Designing a minibinder against a DUF6624 protein

A tryptophan sits in a loop at one edge of a mostly helical site on the target, a DUF6624 domain-containing protein from Alphaproteobacteria. Facing it is a minibinder of 67 residues. All structures here, and all effects on binding, come from computation and were not measured.

Target sequence: MAKAPSEELAELYRRTVEDQFARSHFSAVAEKSSWAADLPEPALAYAYYIIGSDVCSADAANMLWLKARLREHGWYTISKYGSSADLAAWILVQHADRDPAFQAEVLEMLEPLLIEKETQQKNYAYLYDRVAVNGNRPQRYGTQGRCISSKWEPREVEAPEELDARRAAVELEPEADYAARFTCPPA

Starting binder: MSSMRDWLKEVLQKQFGIPDEEVDKVFEELGAEDSPEGVIEVYEYYALENGYKSENVLKLLFEYFQF

Here is the predicted structure of the unmutated complex.
Amino acid sequence: MAKAPSEELAELYRRTVEDQFARSHFSAVAEKSSWAADLPEPALAYAYYIIGSDVCSADAANMLWLKARLREHGWYTISKYGSSADLAAWILVQHADRDPAFQAEVLEMLEPLLIEKETQQKNYAYLYDRVAVNGNRPQRYGTQGRCISSKWEPREVEAPEELDARRAAVELEPEADYAARFTCPPA
Amino acid sequence: MSSMRDWLKEVLQKQFGIPDEEVDKVFEELGAEDSPEGVIEVYEYYALENGYKSENVLKLLFEYFQF
């Protein structure tokens, strides 16, 4: 028997908070910011390894849990579960990089839900790009990138002259504004 | 490494400008644990104080770190 909706949603939200917490800590170490700002290099290297391991473990556990839920009842559609549940489930899929086939299956599941407004267009765009990057293909929306010479840049994109038009169609801000939100460590 | 409580204090300071000691008082007043559940409870308190509807509180929290 499936769990009661409120109990299952509480578990979804718990897992999503844990995901965000672990990744925030990983970002602090990677950026040498917040509580990590004053760590000496050996401690920073150790923290990077341990926290990176924690992120990987959380990703795997959350992915397995989510797979079982989606197999049981399909997507956390907005009308049935609320917009917070749709977003939370998407976060866990976005971070399921160890199984790109699963991410691609969810991407296909989400596509027909866009017209019904049962999932968010910008989340779909992020997942589309995640699947593309994990498959070594150009992105459509420029949402995935890396720091190059202290500046965040998107990985390869399709038809770069038309990128901002594609972003606008899914309610994403212009790429330059998005890139400006990142802080990269010095080269 | 900071706790979930310390992490939430950083979130609330950045998002709403709340001083750490005020967040600590709210944790104590609500009896909130240093846990995902406690984080959600305290975050909800401040999101509601800032005019957000209850049904949008967790969406607001999760969108803050969406990168």

In the starting model, binder M1 and S2 lie by target H25, with M1 also reaching the tryptophan, W35. Binder helix 1 covers target F21, helix 3 crosses V17, and helix 4 lies between Y13 and L87. Every swap is in the binder, and each variant is built on and compared with the best design so far.

What does E10Q + L58I + K59R do to the starting design? It is predicted to weaken binding greatly. Originally, E10 in helix 1 hydrogen-bonds to target S34, while in helix 4 L58 rests on target Y13 and K59 on S84 and L87. The variant has no reliable placement on the target. These swaps look conservative, yet they remove a charge, move a branch point and enlarge a basic group, and their effects cannot be separated.

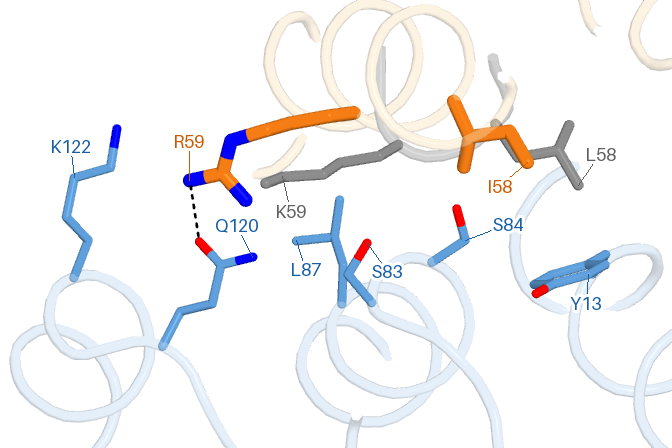
K59R and L58I near target Y13, S84 and L87, with old side chains gray, new ones orange and target residues blue. These views use one predicted model apiece and draw its polar contacts as dashes; some don't hold up in repeat predictions, and the text doesn't count them.

How does S2I, in the opening loop, fare? It scores above the start and becomes the best design so far. Serine hydrogen-bonds to target H25. Isoleucine gives up the side-chain bond, keeps the backbone one, and lies against the rings of H25 and W35. Covering these rings with a nonpolar group appears to be worth more than the hydroxyl, even though binder K59 loses touch with target L87.

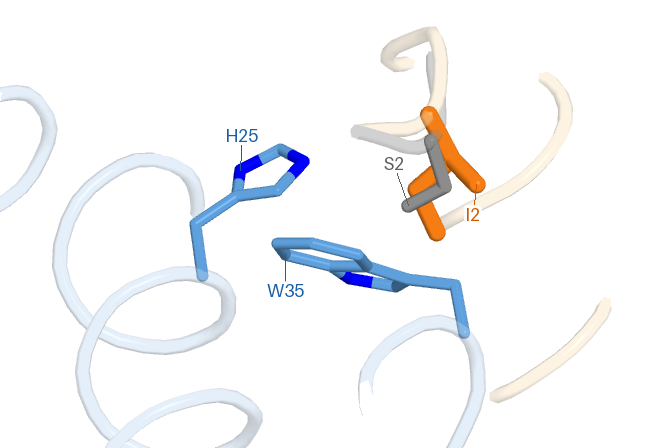
S2I beside target H25 and W35.

What follows from F65E, in the binder's tail? Computed binding goes down. The phenylalanine only grazes target Q20, the glutamate finds no lasting partner, and the binder shifts on the target. So little direct contact is lost that the cause may be indirect, perhaps a change in how the tail settles when a charge replaces a ring.

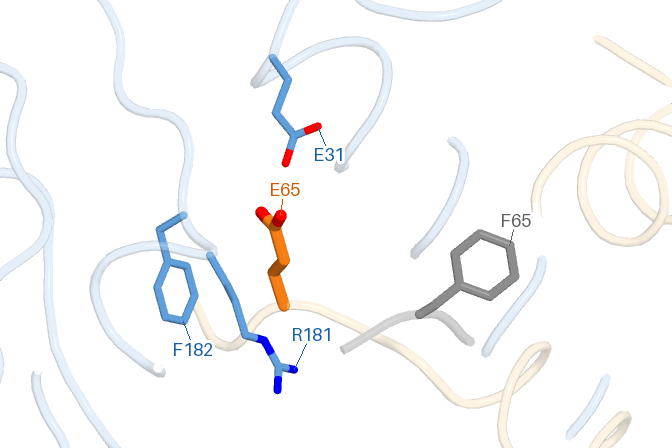
F65E near target E31, R181 and F182, with the old binder laid onto the new pose.

Does an aromatic swap, E55F, suit the loop before helix 4? Predicted affinity decreases sharply. The glutamate merely brushes target S84, yet with phenylalanine no dependable binding arrangement emerges. That faint contact does not explain so large an effect, though a bulky nonpolar ring may be a poor match for this polar spot.

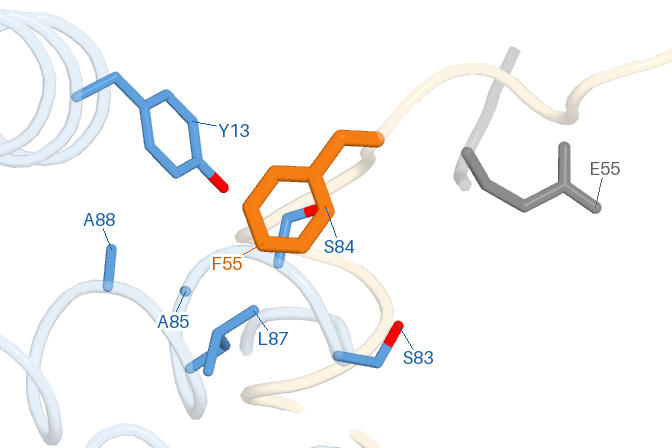
E55F overlaid on the earlier pose, near target Y13, S83, S84 and L87.

What if F67Y adds a hydroxyl to the last residue? The variant scores far below the best design so far. In that design F67 has no stable contact, although it lay on target Y178, R181 and F182 at the start. Tyrosine gains a backbone hydrogen bond to target H95, while binder E63 comes off target L87. These changes leave the size of the drop unexplained.

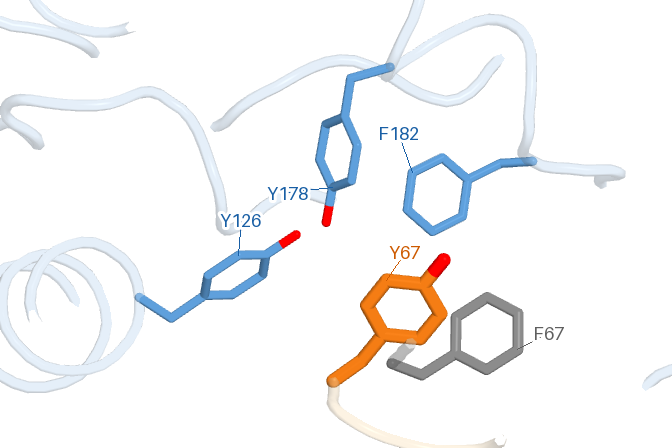
F67Y with target Y126, Y178 and F182.

How does the charge reversal E37K in helix 3 play out? Computed binding goes down steeply. E37 lies against target R14 and forms a salt bridge with it, whereas the lysine variant cannot be placed with confidence. The likely reason is that an attraction has become a repulsion between positive side chains.

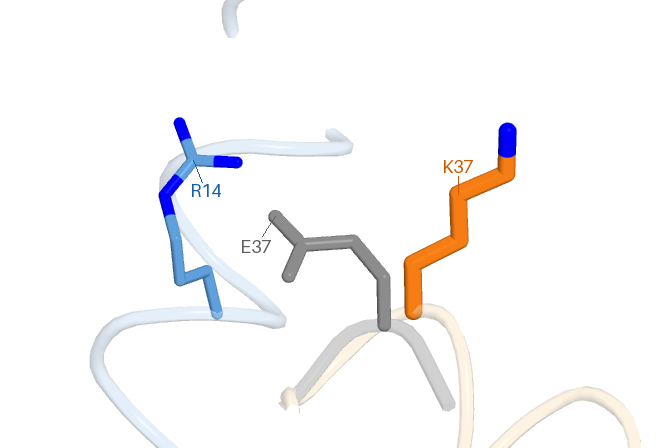
E37K overlaid on the earlier pose, beside target R14.

What does K59L do in helix 4? It is predicted to weaken binding greatly. Lysine lies along target S83 and S84 and makes a backbone hydrogen bond to S84. With leucine, the binder's position becomes uncertain. Leucine could form the same backbone bond, which points to the side chain: a branched, nonpolar group may sit badly beside these serines.

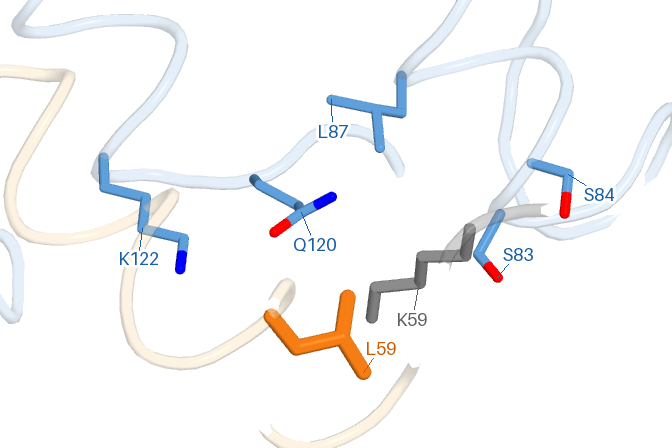
K59L overlaid on the earlier pose, near target S83, S84, L87 and Q120.

Where does E10K + L58Q + F62H land? It scores far below the best design so far, with no trustworthy bound arrangement. Before the swaps, F62 in helix 4 nestles among target Y13, T16, V17, L87, A88 and I91, and L58 also covers Y13. More polar side chains probably suit this largely hydrophobic patch poorly, but E10K also replaces the partner of target S34, so no single swap can be blamed.

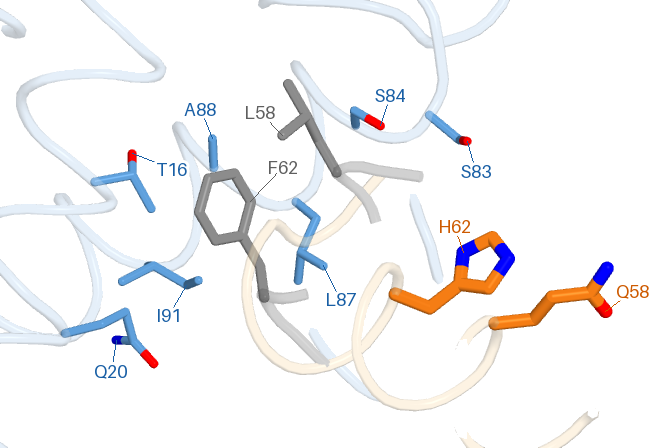
F62H and L58Q overlaid on the earlier pose, near target T16, S84, L87 and I91.

What about the smaller side chains of V39S + E55D + F62L? Predicted affinity decreases by a wide margin. In helix 3, serine loses the contact valine made with target V17. Leucine at binder position 62 still meets target T16, L87, A88 and I91 but no longer reaches Y13 or V17. D55 skims target S84 much as glutamate did. Uncovering Y13 and V17 is the most plausible cost.

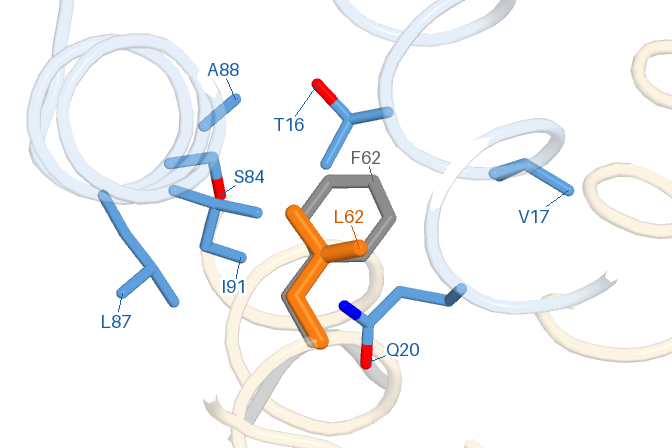
F62L among target T16, V17, L87, A88 and I91.

What is the result of E55D + Y64A + F65N? Computed binding goes up, and these swaps join S2I in the best design so far. D55 now makes a backbone hydrogen bond to target S84. Binder position 64, in helix 4, has no steady contact before or after, and position 65 still only grazes target Q20. Nearby, binder N56 gains a hydrogen bond to target S83 and K59 regains L87. The start of helix 4 seems better seated, though the responsible swap is not isolated.

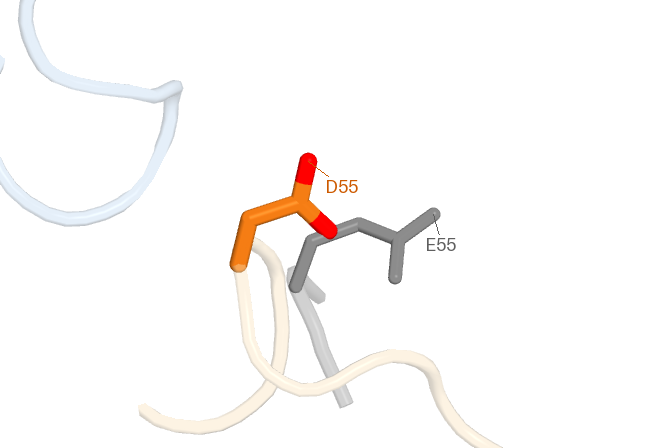
E55D, with no target residue close enough to be drawn.

How does V39N + F62L + F67L compare? It scores far below the best design so far. The previously unengaged last residue gains backbone hydrogen bonds to target Q20 and H95 and rests on R23 and S24. However, N39 leaves target V17, L62 leaves Y13 and V17, and binder I40 slips off Y13. Binder N56 also loses its bond to target S83. Gains at the tail and elsewhere apparently cannot make up for a loosened hydrophobic center.

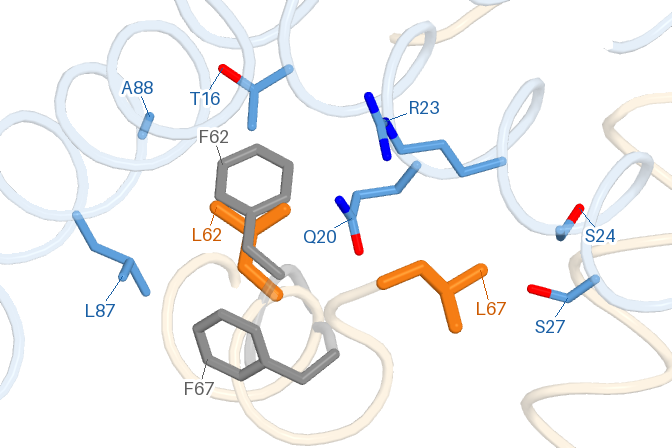
F62L and F67L near target Q20, R23, S24, L87 and A88.

What happens with E10Y + P36E + E63L? Predicted affinity decreases steeply, and the complex has no well-defined geometry. P36 in helix 3 had fitted against target R14, V17 and E18, E10 had bonded to S34, and E63 had leaned on L87. A glutamate at binder position 36 might crowd that surface or repel target E18, but either other swap could also contribute.

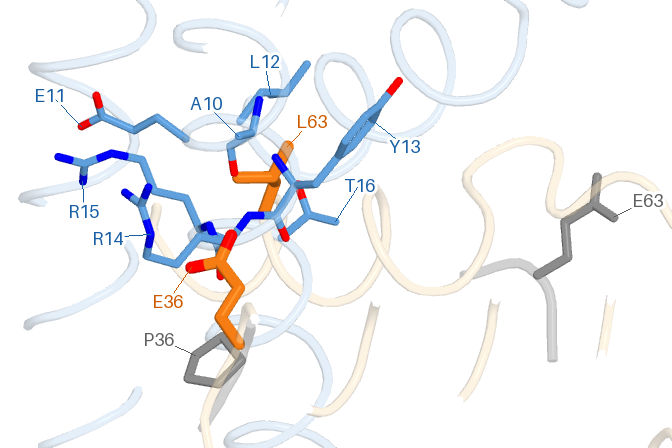
P36E and E63L overlaid on the earlier pose, near target E11, Y13, R14 and T16.

How does the binder respond to M1E + I2S + L58V? Computed binding goes down a long way. M1 had nestled against target H25, W35 and I51, whereas glutamate hardly reaches W35. Serine at binder position 2 loses both the W35 contact and the backbone bond to H25. V58 keeps target Y13 and touches S84, but without the backbone bond L58 had acquired there. Losing nonpolar cover around W35 is probably part of the cost.

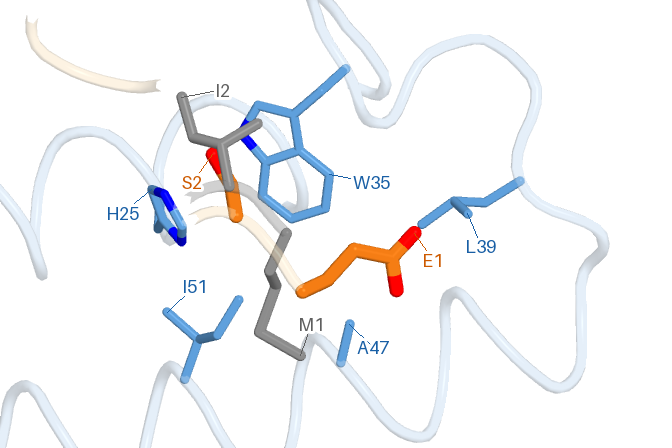
M1E and I2S near target H25, W35 and I51.

What does M1F + P36Y + D55A bring? It is predicted to weaken binding severely, leaving no reliable pose to inspect. Rigid rings replace the flexible methionine beside target W35 and the compact proline against R14, V17 and E18, while alanine replaces the aspartate whose backbone bonds to S84. Crowding by either ring is plausible but unproven.

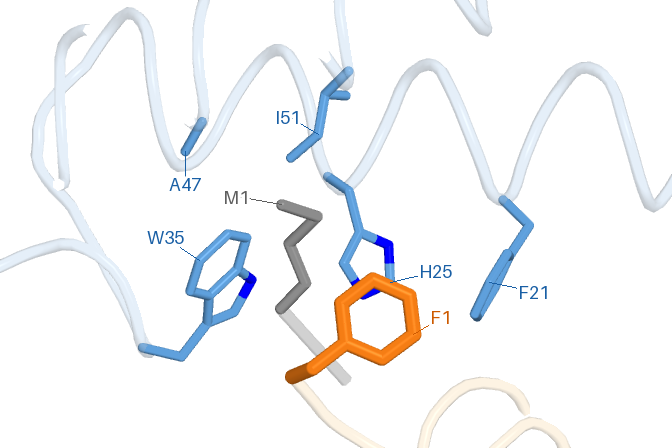
M1F near target F21, H25, W35 and I51.

And M4F + D6E + P36A? Predicted affinity increases, and all three swaps are carried into the best design so far. In helix 1, F4 meets target E18 and F21 just as methionine did, and binder position 6 still has no steady contact. A36 keeps proline's contacts with target R14, V17 and E18, while binder F67 gains a backbone hydrogen bond to target Q20. Ring-to-ring contact with F21 or alanine's preference for helices could help, but neither is tested alone.

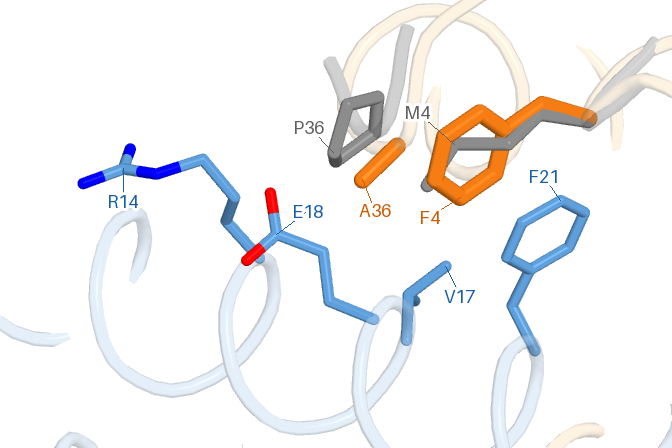
P36A and M4F with target R14, V17, E18 and F21.

What comes of reversing a charge with K59E? The variant scores below the best design so far. Glutamate keeps lysine's backbone bond to target S84 and its contact with L87, and trades close contact with the serines for hydrogen bonds to S83 and Q120. Meanwhile, binder F67 lets go of target Q20, R23 and S24. The new bonds may come at the price of a poorer fit beyond the other end of helix 4.

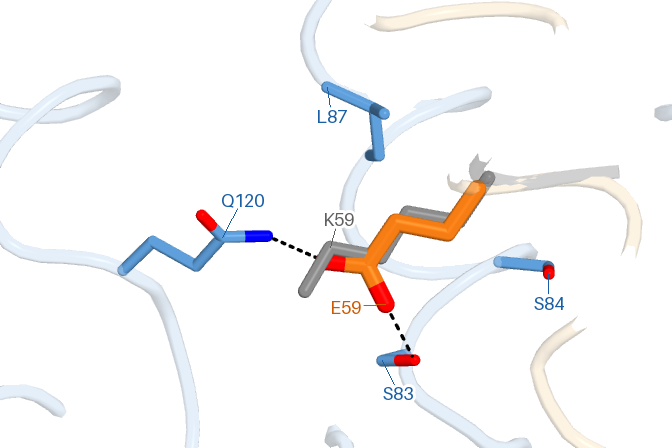
K59E with target S83, S84, L87 and Q120.

How do the larger side chains of I2Y + S3N + I40F perform? Computed binding goes down sharply. Y2 adds contact with target H25, N3 grazes F21 as serine did, and F40 in helix 3 adds R14 to Y13 and V17. But binder E37 loses its salt bridge to target R14, F62 leaves Y13, and F67 loses its bond to Q20. The added bulk, possibly at position 40, seems to displace useful neighbors.

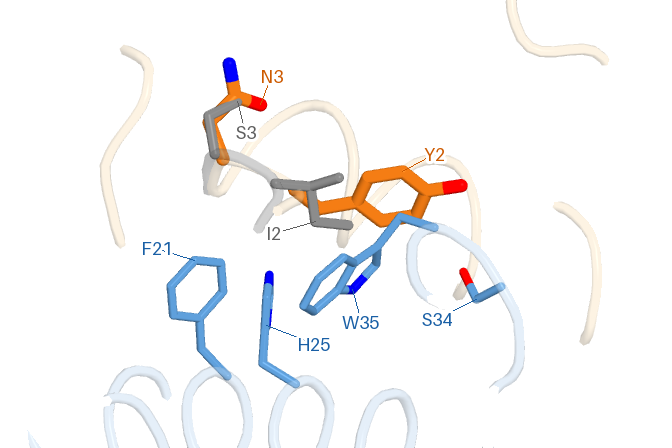
I2Y and S3N near target F21, H25, S34 and W35.

What is the effect of E37A + N56F + L58F? It is predicted to weaken binding. Alanine scarcely reaches target R14 and cannot form the salt bridge. F56 exchanges the hydrogen bond to target S83 for a backbone bond to S84, while F58 preserves leucine's contacts with Y13 and S84. The lost polar interactions are reasonable suspects, along with binder F67 releasing target Q20 and R23.

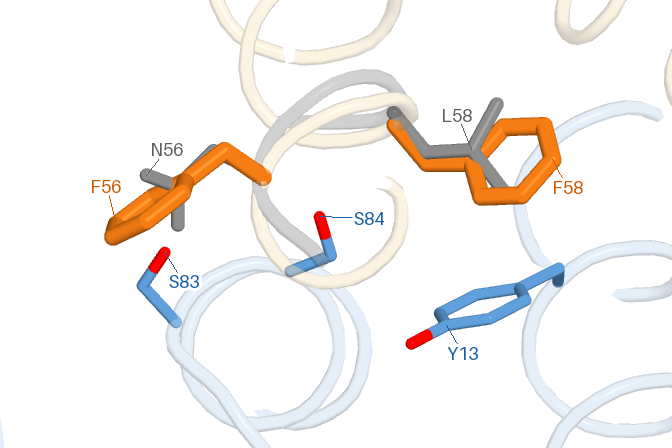
L58F and N56F with target Y13, S83 and S84.

The best design overall carries S2I + M4F + D6E + P36A + E55D + Y64A + F65N. It scores far above the start, and its interface is predicted with confidence.

Final binder: MISFREWLKEVLQKQFGIPDEEVDKVFEELGAEDSAEGVIEVYEYYALENGYKSDNVLKLLFEANQF

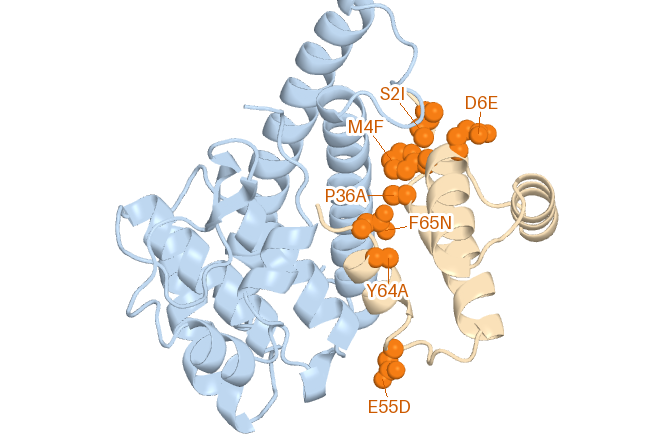
The whole final complex, with the target pale blue, the binder pale orange and side chains that differ from the start as orange spheres.

The predictions favor a binder that covers target Y13 and V17 with well-fitted nonpolar side chains: valine at binder position 39, isoleucine at 40, leucine at 58 and phenylalanine at 62, whose ring also spans to target L87, A88 and I91. Around target H25 and W35 they favor methionine and isoleucine at binder positions 1 and 2. The best model also sets the aromatic F4 and W7 against target F21 and a small residue at binder position 36 against R14, V17 and E18.

At the polar edges, the predictions favor an acidic E37 opposite target R14, and D55, N56 and K59 near target S83 and S84. Binder E10 bonds to target S34, and the backbone of F67 to Q20 and H95. Single swaps argue against lysine at binder position 37, phenylalanine at 55, leucine or glutamate at 59, glutamate at 65 and tyrosine at 67. Combined swaps suggest, less firmly, avoiding polar residues at 39, smaller or more polar ones at 62, and extra bulk at 36 or 40. In these models, new contacts at the edge do not repay a loss of cover over target Y13 and V17.